# Designing a minibinder against a helix-turn-helix protein

The target is a helix-turn-helix type 11 domain protein from Methanococcus aeolicus.

Target sequence: MEQNKQNNNSNINIDFWTFLEQCYNNNVKIDLGHLKILTALLHSNSNYVSGEYLKKCIDRDSRGAVHKRIRDLKILGFEIVTKSGNFGGYKLIKIPEWFKLSGY

Starting binder: QSKKEEKKQFYAFLRRIVKEKGSKFEKFNLIEAAIFFIERGELDKAEKLLDAIDKNEDEGIEVLEEIVEEEEQ

The two are predicted to dock like this:
Amino acid sequence: MEQNKQNNNSNINIDFWTFLEQCYNNNVKIDLGHLKILTALLHSNSNYVSGEYLKKCIDRDSRGAVHKRIRDLKILGFEIVTKSGNFGGYKLIKIPEWFKLSGY
Amino acid sequence: QSKKEEKKQFYAFLRRIVKEKGSKFEKFNLIEAAIFFIERGELDKAEKLLDAIDKNEDEGIEVLEEIVEEEEQ
Repeated sequence: MEQNKQNNNSNINIDFWTFLEQCYNNNVKIDLGHLKILTALLHSNSNYVSGEYLKKCIDRDSRGAVHKRIRDLKILGFEIVTKSGNFGGYKLIKIPEWFKLSGY
Repeated sequence: QSKKEEKKQFYAFLRRIVKEKGSKFEKFNLIEAAIFFIERGELDKAEKLLDAIDKNEDEGIEVLEEIVEEEEQ
């Protein structure tokens, strides 16, 4: 916890440590796949992103790998809706308040 | 004005990550940079960095070096 105090005094480190704190508090283990999925959902500007596209983004052969990471993001407070069918997929509709999108 | 100061602080942090190449915490620092890019809406930079880290840490450092050099002009 000593590291947490020192890092919280830095403007740059506050965003990262807040993100890690949410992961810890919610028992979510973040990896590169989570970040790639989140980036893709943010990039889609509130459009549906197919599960096949996300599977390719994280370079996995499993839709289960995508579903697990979507579930984890929901646990962290990202509101993600799912639509079935050929034009369905995942859509990010709300980010949690602790997730700062400053600079917009 | 706060936005400009925040950007300067972030790039100082990125330069530190590059200087500390080979650090035991290098991958952790690279992921921290990626999250910061995501949170700032720099999604193209975040994608490039994440793809590089996924290959190896040296590729991640090279991407950060390029980003820092582009900003310094």

All structures and binding effects here are computed predictions, not measurements.

## The binder's three helices

Problem: In the binder's third helix, Leu43 packs against target Thr39, Leu42 and His43, Glu47 grazes target Thr39 and His43, and Leu50 rests on target Leu35 and Lys36. Would you expect L43F+E47T+L50D to destabilise the complex?

Solution: Yes, it is likely destabilised severely, and no reliable pose emerges. Burying aspartate against a leucine may be costly, though the replacements cannot be judged separately.

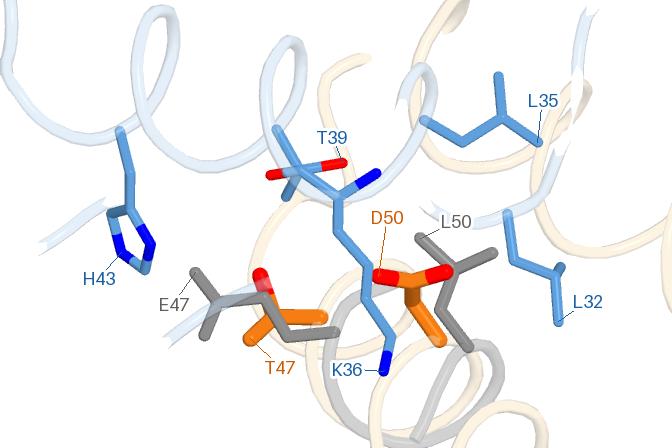
L50D and E47T laid onto the parent's pose near target Leu35, Lys36, Thr39 and His43, with old side chains gray, new ones orange and target residues blue. Each close-up shows one of several predicted models, with close polar atoms joined by dashes; the text follows the consensus of the predictions, so the two can differ.

Problem: Binder Glu6 and Gln9 brush target Ile12, Phe36 packs on it, and Ile53 meets target Leu32. Does E6L+Q9M+F36L+I53Y leave predicted binding better or worse than the parent sequence's?

Solution: Much worse, with no convincing placement. Tyrosine may be too bulky at 53, but that is conjecture.

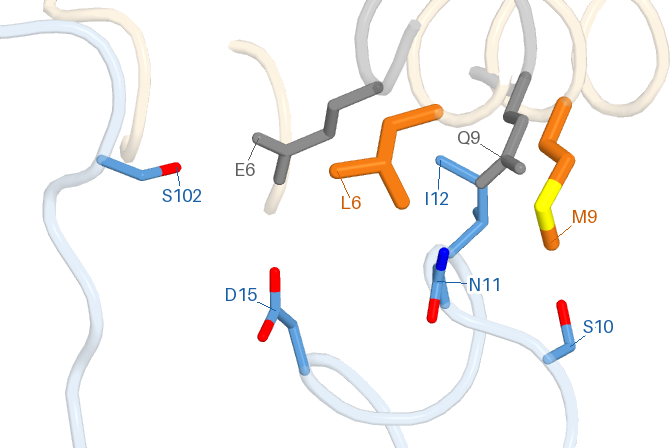
E6L and Q9M laid onto the parent's pose near target Asn11, Ile12 and Asp15.

Problem: Binder Ala46, in the third helix, just reaches target Thr39. What's A46V likely to do to binding?

Solution: Likely diminish it sharply, leaving the pose uncertain. Branched valine may crowd the interface or strain the helix.

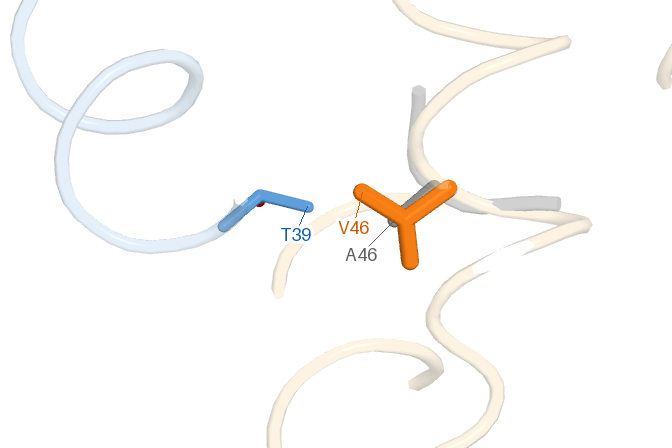
A46V beside target Thr39.

Problem: Binder Glu39, in the second helix, lies against target Asp15 and Phe99. Would you expect E39I to destabilise the complex?

Solution: No, it is likely stabilised, and this variant becomes the parent sequence. Ile39 keeps both neighbours and gains a backbone-to-backbone hydrogen bond with target Ser102, although binder Phe28 loses target Trp17 and Leu20. Removing repulsion between two acids probably helps.

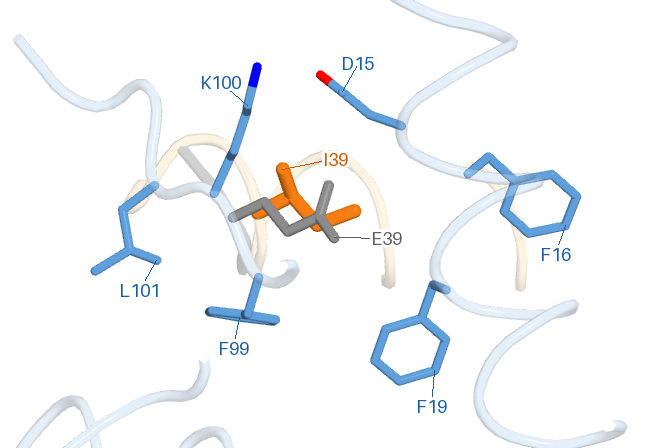
E39I among target Asp15, Phe19 and Phe99.

Problem: Binder Glu6 skims target Asn11 and Ile12, Glu32 packs on target Phe16, Asp44 hydrogen-bonds to target His43, and Ala46 borders target Thr39. Tell me whether E6D+E32L+D44L+A46S is predicted to bind better or worse than the parent sequence.

Solution: Far worse, with no dependable pose. Leucine cannot make Asp44's hydrogen bond, but any of these replacements could contribute.

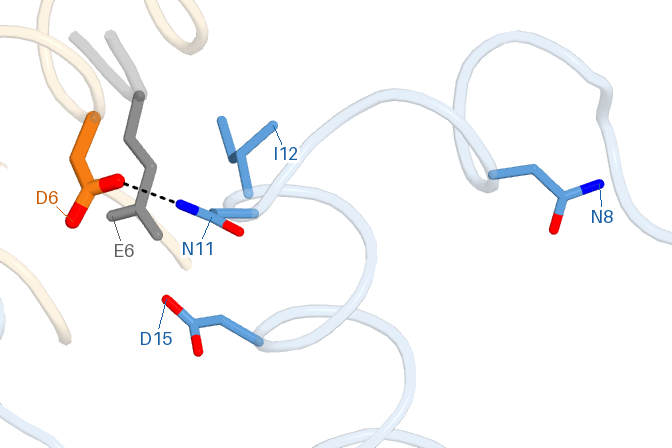
E6D near target Asn11, Ile12 and Asp15.

Problem: Binder Gln9 grazes target Ser10 and Ile12, Glu32 meets target Phe16, and Ile39 contacts target Asp15, Phe99 and Ser102. What's Q9D+E32T+I39Y likely to do to binding?

Solution: Likely diminish it. Thr32 keeps Phe16, while Tyr39 adds target Phe19 and a hydrogen bond to the backbone of target Asp15. These contacts do not explain the decline.

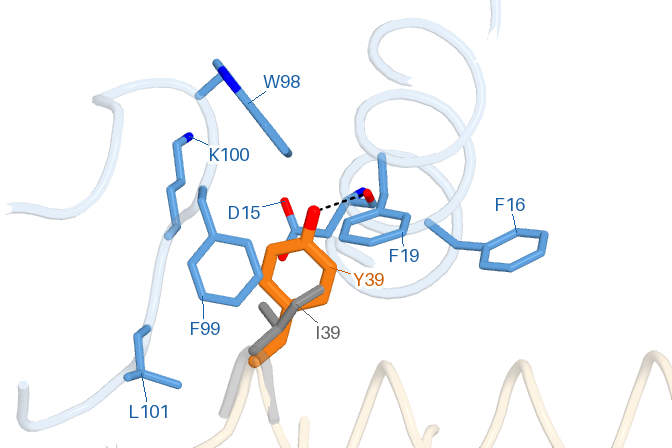
I39Y among target Asp15, Phe19 and Phe99.

Problem: In the binder's first helix, Glu5 has no lasting target contact, Glu6 brushes target Ile12 and Phe10 packs on it. Binder Leu43 covers target Thr39, Leu42 and His43. Would you expect E5D+E6K+F10G+L43I to destabilise the complex?

Solution: Yes, it is likely destabilised greatly. Ile43 keeps its partners, but Lys6 and Gly10 lose the target, and binder Phe36 slips off target Phe16. Glycine may also loosen the first helix.

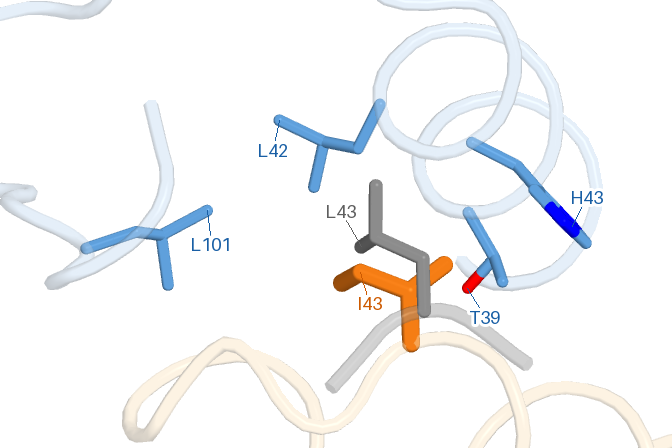
L43I beside target Thr39, Leu42 and His43.

## The second helix and its neighbours

Problem: Binder Ile31 lightly touches target Leu32 and Leu35. Is I31T predicted to bind better or worse than the parent sequence?

Solution: Worse. Thr31 touches the same leucines, but its hydroxyl probably suits these greasy surroundings poorly.

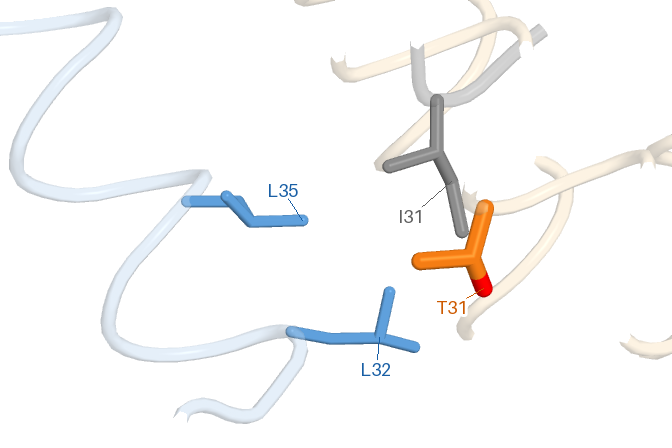
I31T beside target Leu32 and Leu35.

Problem: Binder Ile38 packs on target Leu35, Leu38 and Phe99, Ile39 on target Asp15 and Phe99, and Leu50 on target Leu35 and Lys36. What's I38W+I39Y+L50A likely to do to binding?

Solution: Likely diminish it drastically, and the binder finds no clear position. Two large rings may overfill one region while alanine leaves a gap in another.

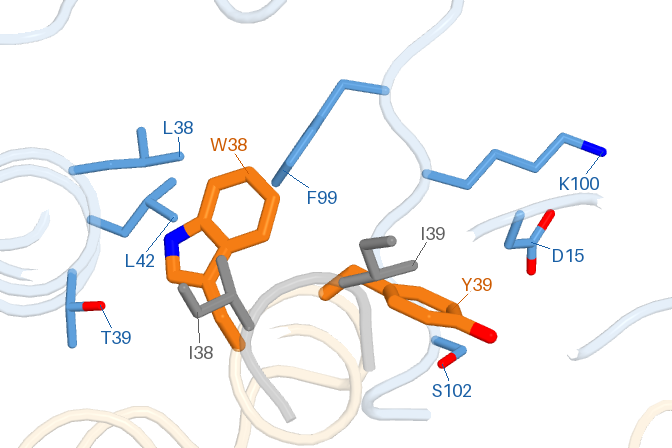
I38W and I39Y laid onto the parent's pose near target Asp15, Leu38 and Phe99.

Problem: Binder Arg40 skims target Leu101, Ser102 and Gly103. Would you expect R40Q to destabilise the complex?

Solution: Yes, it is likely destabilised. Gln40 reaches only Leu101, and binder Phe36 loses target Phe16. Arginine's length or charge may help it lie along this target loop.

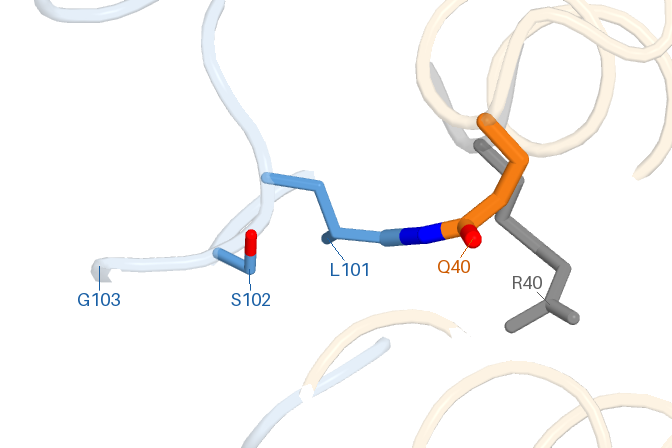
R40Q near target Leu101, Ser102 and Gly103.

Problem: Binder Ile35 packs on target Phe16, Phe19 and Leu35, Phe36 covers target Ile12, Asn13 and Phe16, and Glu47 grazes target Thr39, His43 and Tyr53. Tell me whether I35L+F36L+E47I is predicted to bind better or worse than the parent sequence.

Solution: Neither; binding looks about equal, and the parent stays. Ile47 packs on target Thr39 and His43, but binder positions 35, 36 and 38 shed contacts. Gains and losses may cancel.

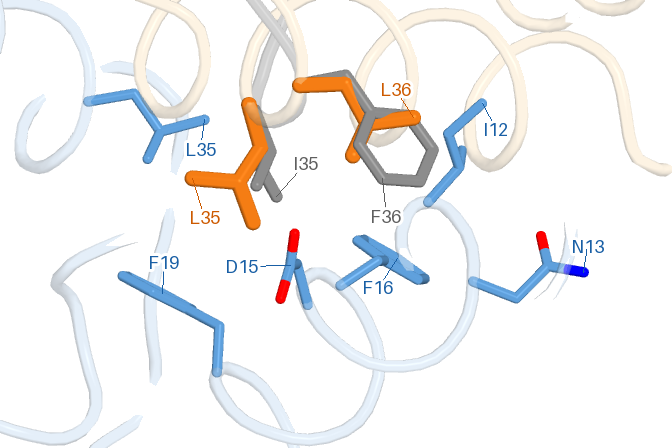
I35L and F36L near target Ile12, Phe16, Phe19 and Leu35.

Problem: Binder Glu5 is clear of the target, Glu6 brushes target Ile12, Ile35 meets target Phe16, Phe19 and Leu35, and Asp51 forms a salt bridge with target Lys36. What's E5T+E6M+I35M+D51A likely to do to binding?

Solution: Likely diminish it greatly. Met35 keeps its partners, whereas Ala51 loses the salt bridge, a plausible but unisolated cause.

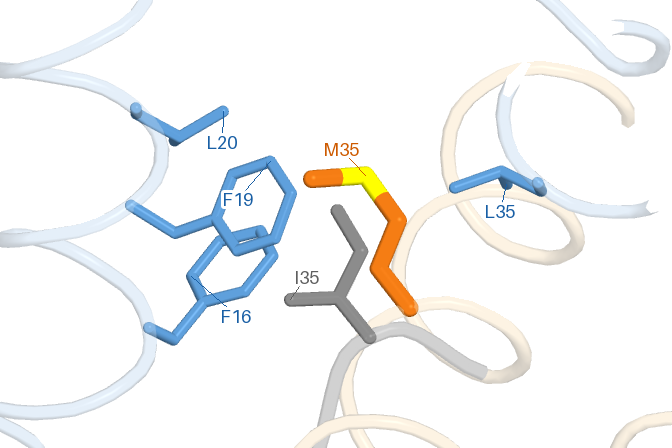
I35M among target Phe16, Phe19 and Leu35.

Problem: Binder Glu6 only just touches target Asn11 and Ile12. Would you expect E6I to destabilise the complex?

Solution: Yes, it is likely destabilised. Ile6 makes no steady target contact, though losing such light touches hardly explains the result.

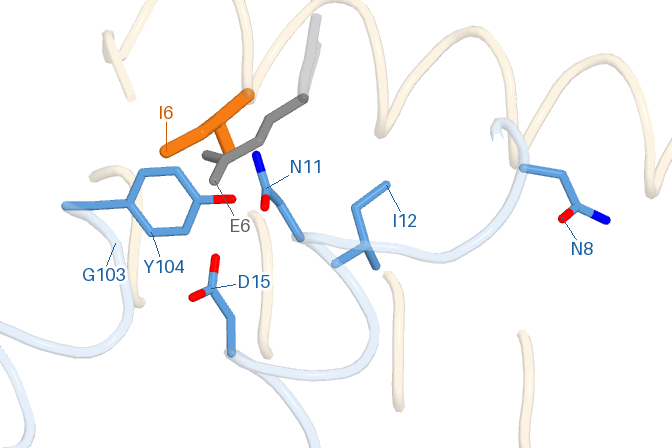
E6I near target Asn11, Ile12 and Asp15.

## Around target Lys36, Thr39 and His43

Problem: Binder Gln1 lies away from the interface, Ile35 contacts target Phe16, Phe19 and Leu35, and Leu43 contacts target Thr39, Leu42 and His43. Is Q1P+I35V+L43Y predicted to bind better or worse than the parent sequence?

Solution: Better, so all three replacements carry forward. Val35 gives up Phe19, and Tyr43 keeps leucine's partners. Binder Phe28 regains target Leu20 and Glu47 settles onto target Thr39, while binder Phe10, Ile38 and Asp44 each lose a contact. The helices may seat better, though no single replacement can be credited.

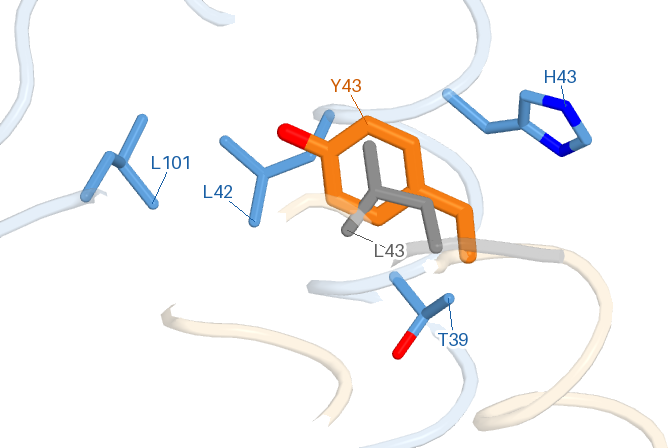
L43Y beside target Thr39, Leu42 and His43.

Problem: Binder Gln9 grazes target Ile12, and Glu47 packs on target Thr39 and hydrogen-bonds to target His43. Binder Ile53 and Asp54 meet target Leu32, with Asp54 also salt-bridging target Lys36. What's Q9E+E47D+I53F+D54A likely to do to binding?

Solution: Likely diminish it severely, with no trustworthy pose. Alanine cannot form the salt bridge, and this is again an unfavourable variant with a ring at 53.

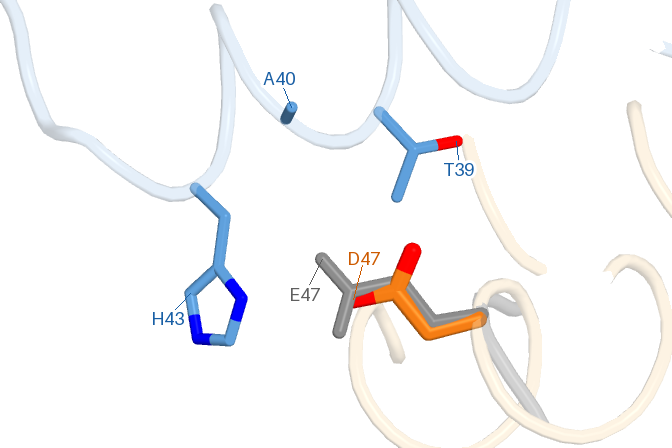
E47D near target Thr39, Ala40 and His43.

Problem: Binder Phe10 now lacks steady target contact, Phe36 packs on target Phe16, Glu47 meets target Thr39 and His43, and Asp54 meets target Leu32 and Lys36. Would you expect F10L+F36Y+E47M+D54E to destabilise the complex?

Solution: No, it is likely stabilised, giving a new parent sequence. Met47 spreads across target Lys36, Thr39 and Ala40, Glu54 retains the salt bridge, and Tyr36 only grazes Phe16. Methionine's flexible, nonpolar chain may fit this surface well, but its effect is not isolated.

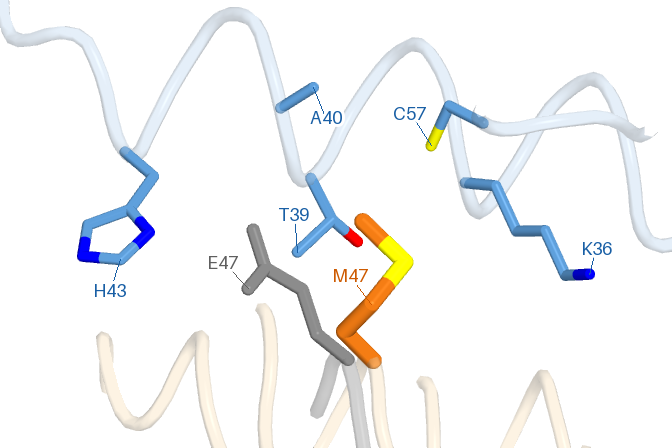
E47M against target Lys36, Thr39 and Ala40.

## The target's loops and the rim of the interface

Problem: Binder Glu6 and Arg40 brush target Ser102, while Ile39 bonds to its backbone and packs on target Phe99 and Leu101. Tell me whether E6M+I39V+R40N is predicted to bind better or worse than the parent sequence.

Solution: Much worse. Met6 packs on target Asn11, but Val39 loses the backbone hydrogen bond and Asn40 merely skims target Leu101. The hold on this loop probably weakens.

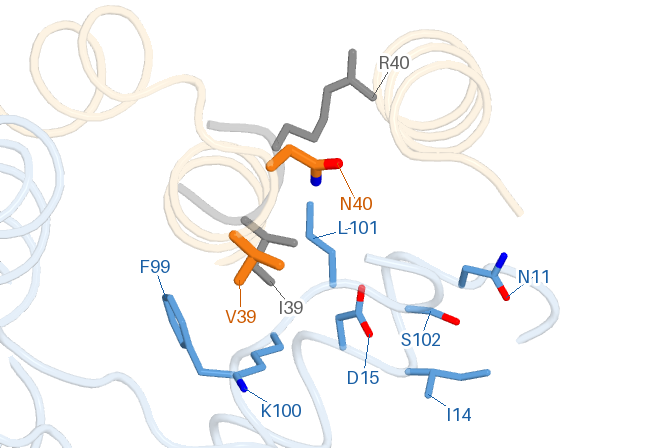
I39V and R40N near target Phe99, Leu101 and Ser102.

Problem: Binder Ser2 and Lys27 make no lasting target contact, and Glu6 grazes target Ile12 and Ser102. What's S2T+E6I+K27R likely to do to binding?

Solution: Likely nothing, so the parent stays. Ile6 brushes target Ile12, binder Leu10 packs on it, and Arg27 just reaches target Leu32. The earlier cost of E6I may depend on context or be offset here.

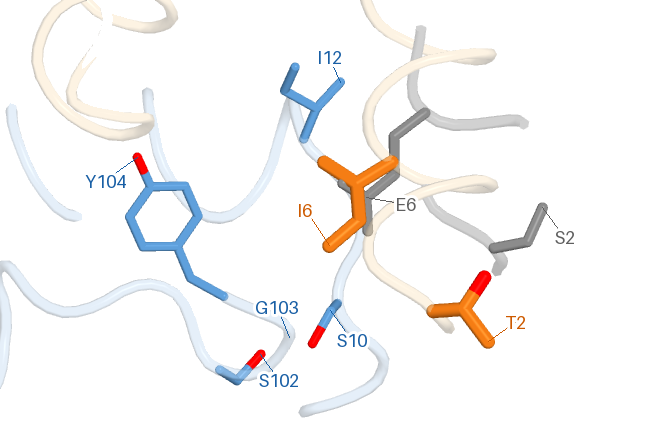
E6I and S2T near target Ser10, Ile12 and Ser102.

Problem: Binder Glu32 packs on target Phe16, Tyr36 grazes it, and Tyr43 covers target Thr39, Leu42 and His43. Would you expect E32N+Y36F+Y43L to destabilise the complex?

Solution: Yes, it is likely destabilised greatly. Asn32 hydrogen-bonds to target Asn13, Phe36 gains target Ile12, Asn13 and Asp15, and Leu43 keeps its partners, but binder Phe28 loses target Leu20. The tyrosines or Glu32 may matter in ways the contacts do not reveal.

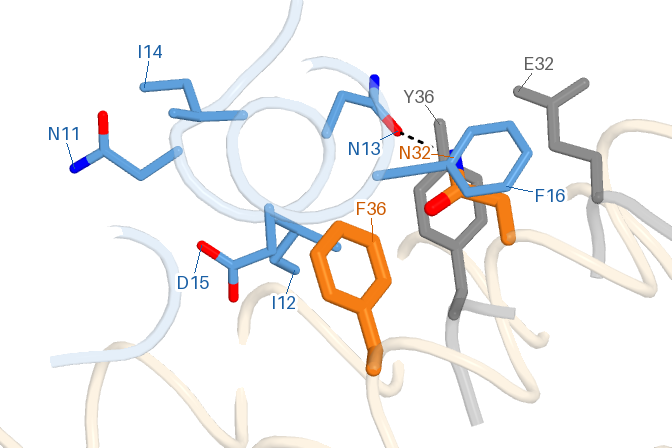
E32N and Y36F near target Ile12, Asn13, Asp15 and Phe16.

## What this target wants

The best design carries Q1P+F10L+I35V+F36Y+E39I+L43Y+E47M+D54E. It is predicted to bind far better than the start, with a confidently modelled interface.

Final binder: PSKKEEKKQLYAFLRRIVKEKGSKFEKFNLIEAAVYFIIRGEYDKAMKLLDAIEKNEDEGIEVLEEIVEEEEQ

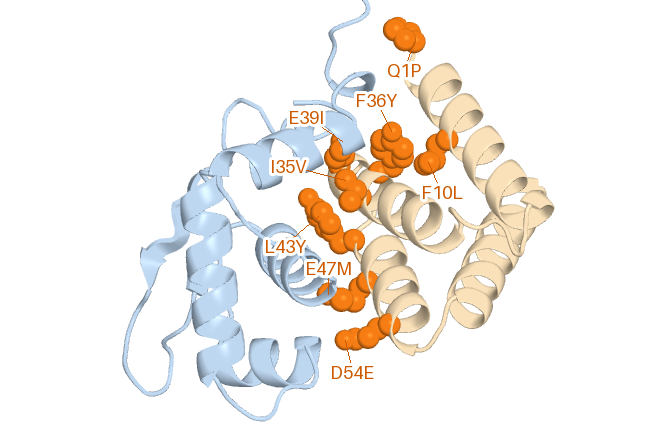
The final complex, with the target pale blue, the binder pale orange and side chains that differ from the start as orange spheres.

The predictions favour a nonpolar centre, with binder Phe28, Ile31, Val35, Ile38, Leu50 and Ile53 covering target Phe16, Leu20, Leu32 and Leu35, and binder Glu32 also resting on Phe16. They favour isoleucine at binder position 39, against target Phe99 and Leu101, and acids at 51 and 54 to pair with target Lys36. Binder Tyr43 and Met47 appear to suit the surface around target Thr39, although both arrive alongside other replacements.

Single replacements argue against glutamate at binder position 39, threonine at 31, glutamine in place of Arg40 and valine in place of Ala46. More tentatively, the predictions favour avoiding large rings at 38, 39 and 53, small or charged residues at 50, and the loss of either salt bridge to target Lys36.